# Reshaping an antibody against an HTH cro/C1-type domain

The target is an HTH cro/C1-type domain-containing protein.

Target sequence: MYHRIRDLREDKDLNQEQLAKLLNISQTTYSRYESGKLDIPTQSLIKLADFYSTSVDYLLNLTDHQKPYPRN

Starting antibody Fv, numbered sequentially along each chain: VH: DVQLQESGPSLVKPSQTLSLTCSVTGDRIRYMKFSWIRKFPGNRLEYMGYVFFDDDTNYNPSLKSRISITRDTSKNQYYLDLNSVTTEDTATYYCANLADGYWGQGTLVTVSA VL: DIVLTQSPATLSVTPGNSVSLSCRASQSVSNRLHWYQQKSHESPRLLIKYASKRESGIPSRFRGRGRGTRFRLSINSVETEDFGMYFCQQRNPNSVTFGGGTKLEIK

This is the structural model for those sequences.
């Protein structure tokens, strides 16, 4: 279960189907990403980090620093 | 930074369609939900609905037969159409992104013969 | 339908005193309850998200608390700029409702 990804989605008032459309995937696939039943592809993590203006590390609970790192 | 501004007529006759435009400027607005909210003369706020990416919409059930919310992403404009208005639709109309707390200044629309 | 009931409808206070505003939901909204201030001729201003999280730039004299069906907004040492309407709001992806408001006015 990726609690931080779910919490960010809910903070933007989005349901799973709306997030799935943003990633161009099915809602079922997104639900499996968010629950941890399916590994999230790297490209999907990058899109989510960009959408939420945060880092992949933050999404994966590897840091509490929400602001994104500088990127090249 | 997101700025919203409502525009449209201030006076509409009963039975006509009320049509308003929300013009949006700012960064990262493509995937924001834009909602319409109205405030009646008695200070009661009513959520009307939203439009989202890919023309995904949600409407307040009490308005569902009369309301349409649409967008033109090339102009960053979001539209409210409310059909068959009565004097009870007199209100100040706001467009907003509720999740991040961005609101337009509001526009008063009076429905009167 | 989730109904939000705010009380009192009007609250008169002398600046410097503290007040507490109530919002009650007809069914649990967990912590998804938000507070707005609206002054005359202005747009609503978001004060508190998720019952207790102050938005950036909101003075610390504004404090929210509650969970489930009962929520309160406290204003410690009311300042003259605080007078106006206060609304609670619940929202989720499928539903948004507002309370009827509390008017905070000078005594």
């Amino acid at each position: 279960m990726y609690h931080r990804i779910r919490d960010l989605r809910e903070d933007k008032d989005l349901n799973q189907e709306q997030l799935a459309k943003l990633l161009n995937i099915s809602q079922t696939t997104y639900s499996r990403y968010e629950s941890g039943k399916l590994d999230i592809p790297t490209q999907s993590l990058i899109k989510l980090a960009d959408f939420y203006s945060t880092s992949v590390d933050y999404l994966l609970n590897l840091t509490d620093h929400q602001k994104p790192y500088p990127r090249n | 930074d997101v700025q919203l501004q409502e525009s449209g007529p201030s006076l509409v006759k009963p039975s006509q369609t009320l049509s308003l435009t929300c013009s949006v400027t700012g960064d990262r607005i493509r995937y924001m939900k834009f909602s319409w909210i109205r405030k009646f003369p008695g200070n009661r706020l009513e959520y009307m609905g939203y439009v989202f990416f890919d023309d995904d919409t949600n409407y307040n059930p009490s308005l569902k037969s009369r309301i349409s919310i649409t967008r033109d992403t090339s102009k960053n404009q979001y539209y409210l159409d409310l059909n068959s208005v009565t004097t009870e639709d007199t209100a100040t109309y706001y467009c907003a992104n509720l999740a991040d707390g961005y609101w337009g200044q509001g526009t008063l629309v009076t429905v009167s013969a | 339908d989730i109904v939000l009931t705010q009380s009192p409808a009007t609250l008169s206070v002398t600046p410097g005193n503290s007040v507490s505003l109530s919002c009650r939901a007809s069914q649990s909204v967990s912590n998804r309850l938000h507070w707005y201030q609206q002054k005359s001729h202005e747009s609503p201003r978001l004060l508190i998200k998720y019952a207790s999280k102050r938005e950036s730039g909101i003075p610390s004299r504004f404090r929210g608390r509650g969970r489930g069906t009962r929520f309160r907004l406290s204003i410690n040492s009311v300042e003259t700029e605080d007078f106006g309407m206060y609304f609670c709001q619940q929202r989720n992806p499928n539903s948004v409702t507002f309370g009827g408001g509390t008017k905070l006015e000078i005594k």

All structures and binding outcomes here are computed predictions, not measurements.

## Design 1: light Y to E at position 50

Q: With Y to E at position 50 of the light chain, how does predicted binding stack up against the starting antibody?

A: Roughly level. Light Y50 only grazes target E10 and D11, so there is little contact to lose. Light E50 puts a negative charge near the negative D11, which might be expected to repel, yet no clear penalty appears. We keep the starting antibody.

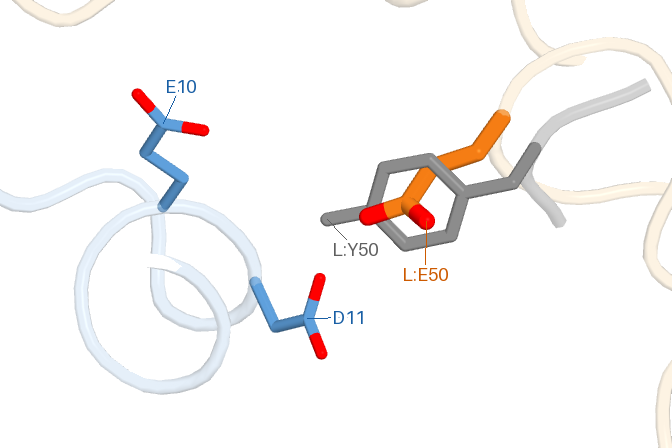
Light Y to E at position 50, with the old side chain in gray, the new one in orange, and target E10 and D11 in blue. In every panel, a dashed line is a polar contact in that particular model; some don't hold up in repeat predictions, and the text doesn't count them.

## Design 2: light Y to N at position 50

Q: Does Y to N at position 50 of the light chain make a better or a worse binder?

A: A better binder, by prediction. Where the tyrosine brushes past, light N50 forms a hydrogen bond with target D11, although light K49 loses its salt bridge to that residue. A compact, neutral amide plausibly suits this acidic patch, since it can donate to a carboxylate without bringing negative charge. This becomes the best design so far.

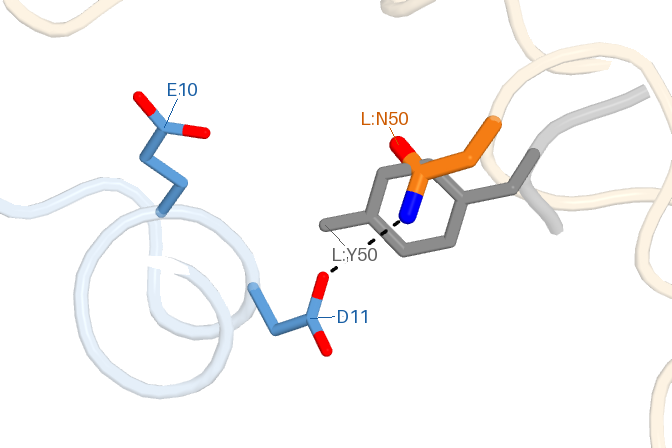
Light Y to N at position 50, shown with target E10 and D11.

## Design 3: heavy M to K at position 32, light N to K at position 92

Q: Would you expect heavy M to K at position 32, together with light N to K at position 92, to destabilise the complex?

A: No, the complex is predicted to be stabilised. The contacts do not explain why. Light position 92 makes no lasting contact before or after, and heavy K32 replaces a noncontacting methionine with a positive charge near target K12, itself positive. Heavy R28 also loses hydrogen bonds to target S53 and the backbone of target D50, and heavy K33 no longer rests against target L14. Both substitutions carry forward, with neither credited alone.

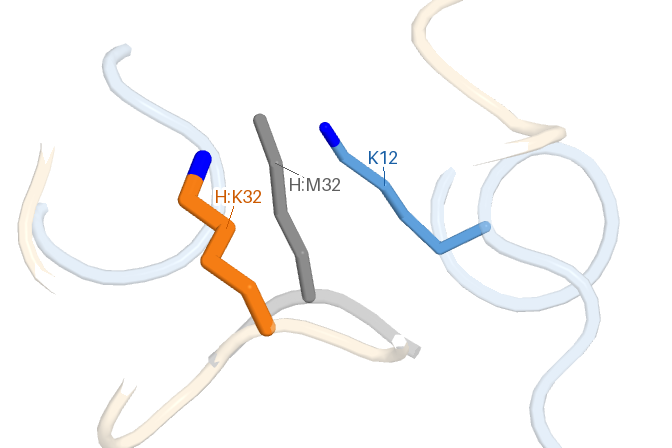
Heavy M to K at position 32, shown with target K12.

## Design 4: light N to Y at position 50 and P to S at position 93

Q: Is a light chain with N to Y at position 50 and P to S at position 93 predicted to make the antibody bind more strongly?

A: No, it is predicted to bind far more weakly. In the best design so far, light N50 hydrogen-bonds to target D11, and light P93, in CDR-L3, lies against the target loop of D13, L14 and N15. The variant cannot be placed reliably on the target, so its contacts are unknown. Losing proline's rigid ring may loosen CDR-L3, but this design cannot separate the substitutions. Neither is kept.

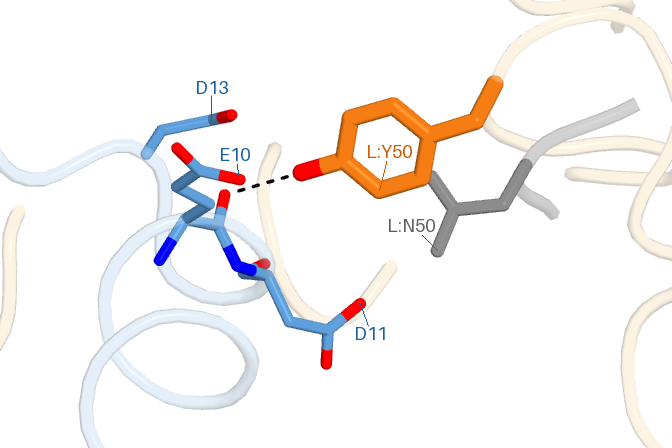
Light N to Y at position 50, shown with target E10, D11 and D13.

## Design 5: light N to Y at position 50

Q: How does light N to Y at position 50, on its own, compare with the best design so far?

A: Behind it in predicted binding. This time light Y50 keeps the hydrogen bond to target D11 and also presses against it, while light K49 regains its salt bridge there. Those contacts do not account for the decline, and they show that hydrogen bonding cannot be asparagine's whole advantage. The drop is smaller than in design 4, suggesting that serine at light position 93 adds harm there. Light N50 stays.

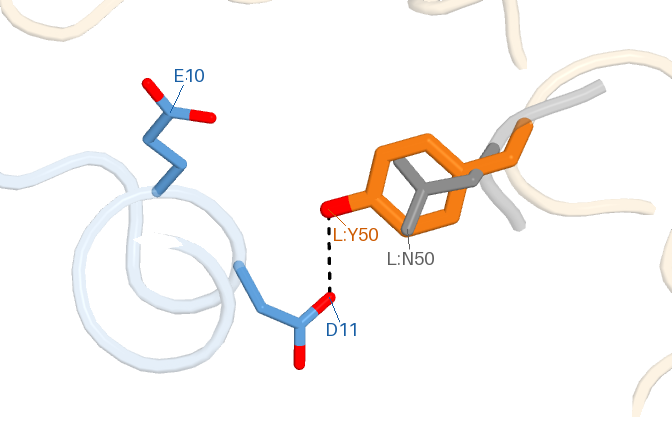
Light N to Y at position 50, shown with target E10 and D11.

## Design 6: heavy Y to F at position 50, D to G at position 54, D to E at position 56 and G to N at position 101

Q: Take Y to F at position 50, D to G at position 54, D to E at position 56 and G to N at position 101, all in the heavy chain. Is this a better or a worse binder?

A: It is predicted to be a better binder. In CDR-H2, heavy E56 keeps the aspartate's hydrogen bond to target Q18 and adds a salt bridge to target K21, probably because glutamate reaches farther. Heavy F50, lacking the hydroxyl, gives up its hydrogen bond to Q18 and only skims it. Heavy positions 54 and 101 have no persistent contact in either form.

Elsewhere, heavy K33 gains packing against target L14 and a hydrogen bond to target Q18, and heavy F52 now meets target L22. The salt bridge is an attractive explanation, but the substitutions arrive together, and all four carry forward.

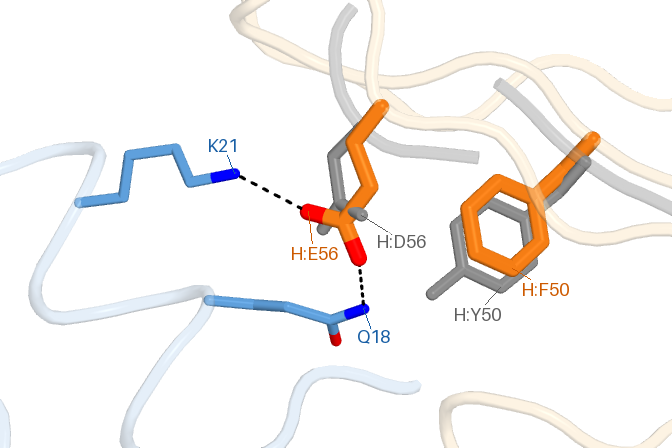
Heavy D to E at position 56 and Y to F at position 50, shown with target Q18 and K21.

## Design 7: heavy E to D at position 56 and A to S at position 99

Q: Would you expect E to D at position 56 and A to S at position 99 of the heavy chain to destabilise the complex?

A: Yes, the modelled complex is less stable. Heavy D56 still hydrogen-bonds to target Q18 but loses the salt bridge to target K21, and heavy K33 loses its hydrogen bond to Q18. In CDR-H3, heavy S99 sits against target K12 as the alanine does. The contacts point toward the shorter acid, though the serine may share the blame. We keep neither.

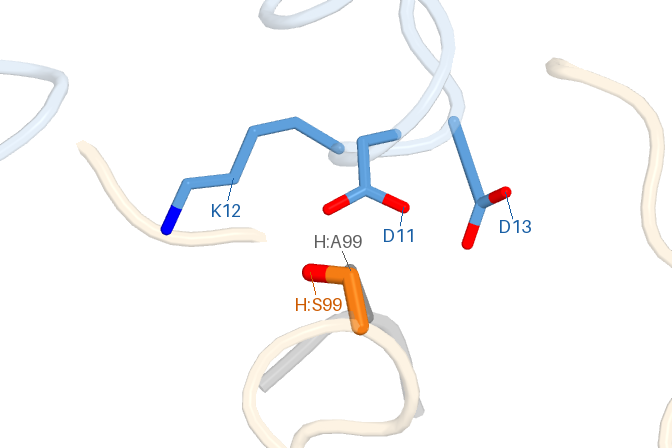
Heavy A to S at position 99, shown with target D11, K12 and D13.

## Design 8: light S to N at position 30

Q: Is the variant with S to N at position 30 of the light chain predicted to bind more strongly?

A: No, predicted binding is comparable. Neither side chain at this CDR-L1 position holds a contact with the target, so exchanging one small polar residue for another probably changes little. The best design so far stands.

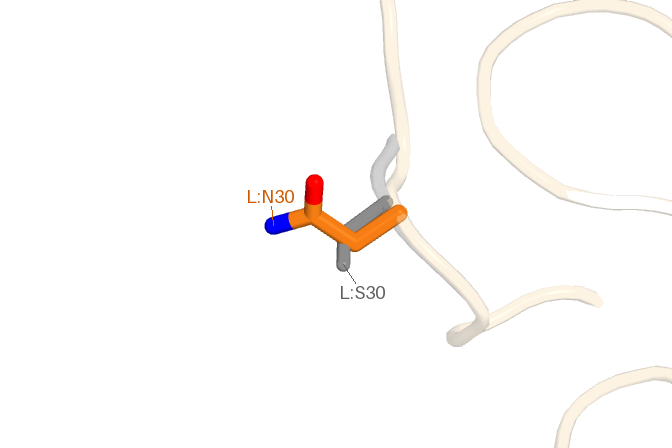
Light S to N at position 30, with no target residue near enough to draw.

## Design 9: heavy Y to G at position 31, light P to Y at position 93

Q: How does heavy Y to G at position 31, paired with light P to Y at position 93, stack up against the best design so far?

A: Far behind it in computed binding. Heavy Y31, in CDR-H1, lays its ring against target L22, whereas glycine makes only glancing contact with target L22 and F51. Light Y93 retains the proline's packing with target L14 and N15, loses that with target D13, and both touches and hydrogen-bonds to target E10. Uncovering a hydrophobic leucine, giving up the proline, or both may outweigh the new contacts. Both substitutions are dropped.

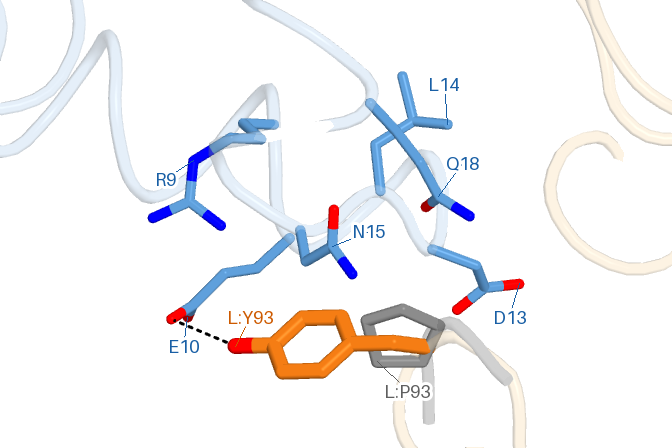
Light P to Y at position 93, shown with target R9, E10, D13, L14, N15 and Q18.

## Design 10: heavy A to Q at position 99

Q: Would you judge that A to Q at position 99 of the heavy chain gives a better or a worse binder?

A: Neither; it is predicted to stay comparable. Heavy Q99 preserves the alanine's contact with target K12 and extends to target D13, adding packing and a hydrogen bond. The cost of ordering a flexible side chain and taking it out of water may cancel that gain. Heavy A99 stays.

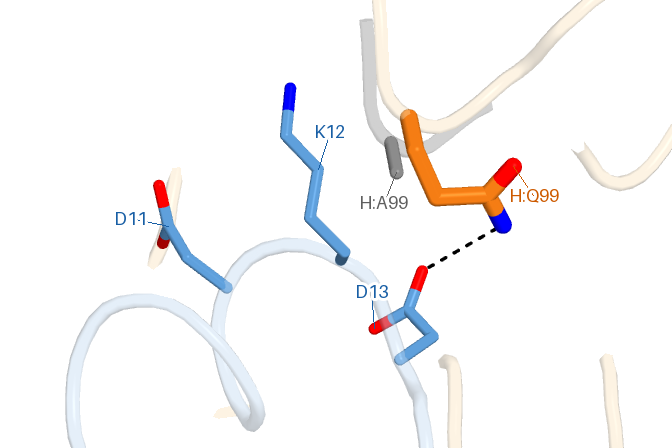
Heavy A to Q at position 99, shown with target D11, K12 and D13.

## Design 11: heavy F to W at position 34, light E to V at position 55

Q: Should we expect heavy F to W at position 34 and light E to V at position 55 to destabilise the complex?

A: No, the prediction is a more stable complex. Neither position, in CDR-H1 and CDR-L2 respectively, engages the target consistently before or after, so the contacts offer no explanation. An indirect effect on loop support or overall charge is possible. Both substitutions join the best design so far.

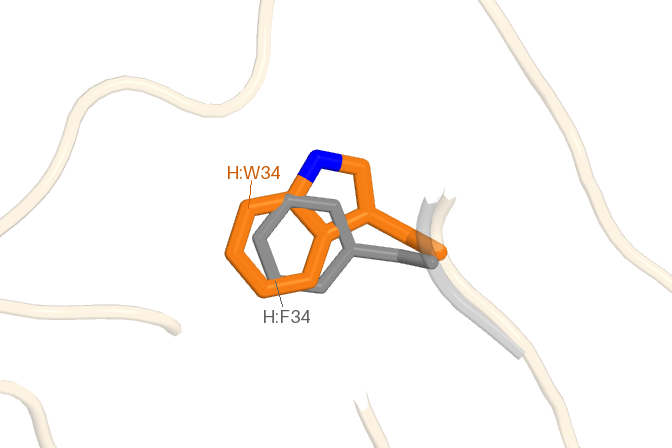
Heavy F to W at position 34, with no target residue close enough to appear.

## Design 12: heavy E to D at position 56 and N to D at position 101, light R to K at position 32 and N to Y at position 50

Q: Combine heavy E to D at position 56 and N to D at position 101 with light R to K at position 32 and N to Y at position 50. Is binding predicted to be stronger?

A: No, it is predicted to be weaker. Light R32 lies along target E10 and forms salt bridges with target E10 and D11, while light K32 keeps only the bridge to E10. Arginine's broad charged group may span neighbouring acids better than lysine's amine.

Heavy D56 does reach target K21 here, with packing and a salt bridge, but loses the hydrogen bond to target Q18. Light Y50 retains the hydrogen bond to D11 and also bonds to the E10 backbone, and heavy position 101 remains without steady contact. No single cause can be isolated, and none of these substitutions is kept.

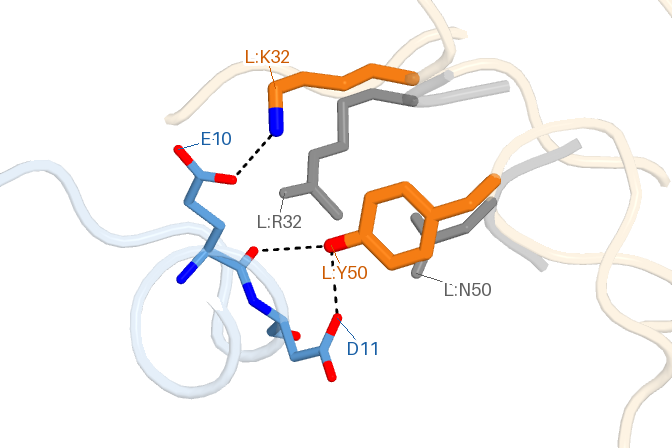
Light R to K at position 32 and N to Y at position 50, shown with target E10 and D11.

## Design 13: heavy D to Q at position 100

Q: Where does D to Q at position 100 of the heavy chain stand against the best design so far?

A: Behind it in modelled binding. Heavy D100, in CDR-H3, forms a salt bridge with target K12, which the neutral glutamine hardly reaches. Light R32 also loses its bridge to target D11. Heavy K32 is no longer close to the like-charged K12, but that relief apparently does not repay the lost charge pairing. Heavy D100 stays.

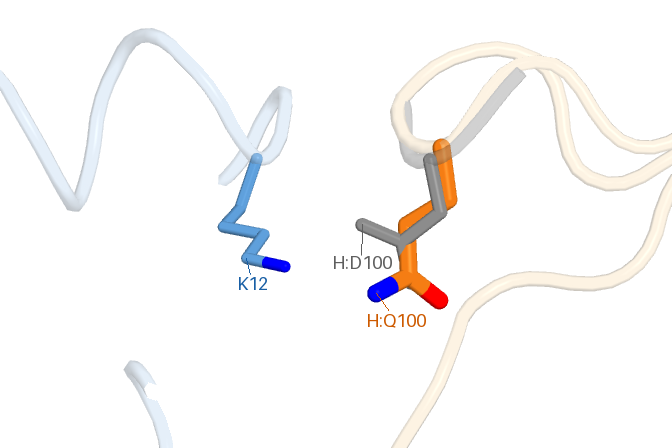
Heavy D to Q at position 100, shown with target K12.

## Design 14: heavy A to H at position 99

Q: Does A to H at position 99 of the heavy chain turn this into a better or a worse binder?

A: A far worse binder, by prediction. Alanine simply rests against target K12. Histidine presses on target D11 and K12 and hydrogen-bonds to K12 and the D11 backbone. Meanwhile light R32 loses its salt bridge to D11, and heavy K32 is no longer near K12. Since glutamine is tolerated here, size alone is an unlikely cause; a rigid ring may disturb the surrounding charge pairs where a flexible chain can adapt. We keep the alanine.

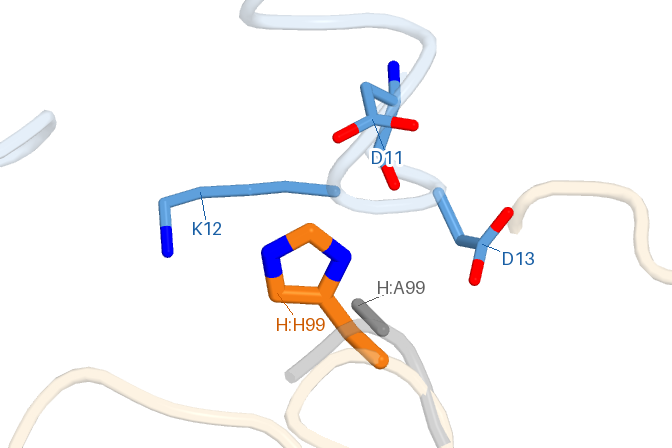
Heavy A to H at position 99, shown with target D11, K12 and D13.

## Design 15: heavy Y to G at position 31 and D to S at position 100

Q: Would you expect Y to G at position 31 and D to S at position 100 of the heavy chain to destabilise the complex?

A: Yes, the predicted destabilisation is large. The substitutions remove the ring that covers target L22 and the charge that pairs with target K12. No dependable bound arrangement emerges, so the new contacts cannot be described. Both losses plausibly matter, in line with designs 9 and 13, and neither substitution is kept.

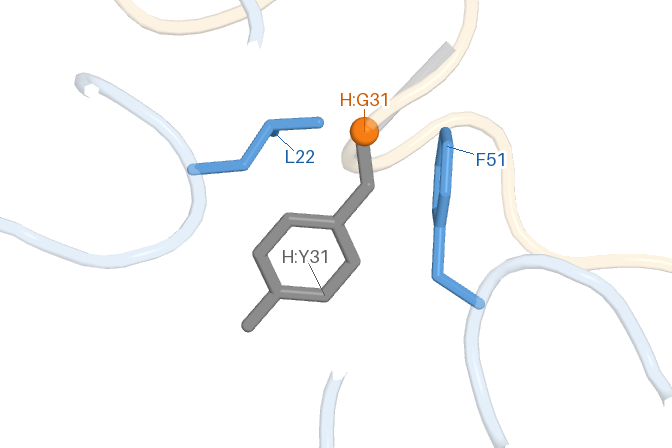
Heavy Y to G at position 31, with the variant overlaid on the earlier design's bound position, shown with target L22 and F51.

## The best design overall

Design 11 is the best overall, with a confidently modelled interface and far better predicted binding than the start. Its heavy chain carries M to K at position 32, F to W at position 34, Y to F at position 50, D to G at position 54, D to E at position 56 and G to N at position 101. Its light chain carries Y to N at position 50, E to V at position 55 and N to K at position 92.

Final sequence: VH: DVQLQESGPSLVKPSQTLSLTCSVTGDRIRYKKWSWIRKFPGNRLEYMGFVFFGDETNYNPSLKSRISITRDTSKNQYYLDLNSVTTEDTATYYCANLADNYWGQGTLVTVSA VL: DIVLTQSPATLSVTPGNSVSLSCRASQSVSNRLHWYQQKSHESPRLLIKNASKRVSGIPSRFRGRGRGTRFRLSINSVETEDFGMYFCQQRKPNSVTFGGGTKLEIK

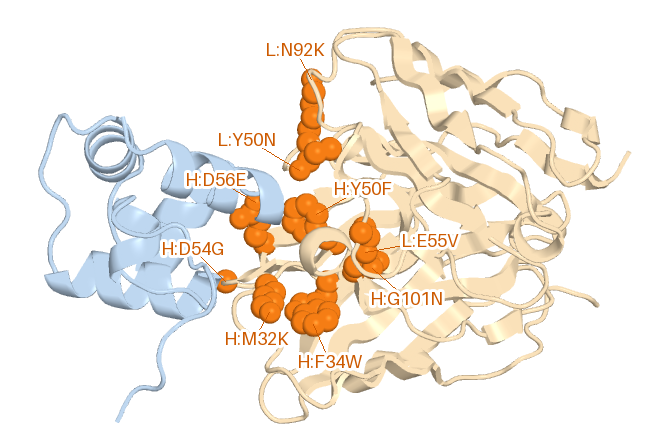
The whole final complex, with the target in pale blue, the antibody in pale orange, and side chains that differ from the start as orange spheres.

## What this target wants from a binder

The predictions favor matching the charges along target E10, D11, K12 and D13. Light R32 pairs with E10 and D11, heavy D100 with K12, and light R91, never varied, with D13. Beside them, the preferred choices are a compact neutral amide at light position 50 and alanine at heavy position 99, where glutamine does about as well.

At heavy position 56, they favor glutamate, which engages target Q18 and K21 together, while aspartate manages one or the other. Aromatic heavy Y31, F52 and F53 cover the surface around target L14, K21 and L22, with heavy K33 and light P93 against the target loop and light N94 bonding to Q18. Support for these positions comes from modelled contacts or combined substitutions, so it is less direct.

The predictions argue against neutralising heavy D100, placing histidine at heavy position 99, or restoring tyrosine at light position 50. Less directly, they also discourage giving up heavy Y31, light R32 or light P93. Extra contacts alone are a poor guide here: the predictions favor preserving the charge pairs and packing as a whole, and they can reward substitutions with no steady contact at all.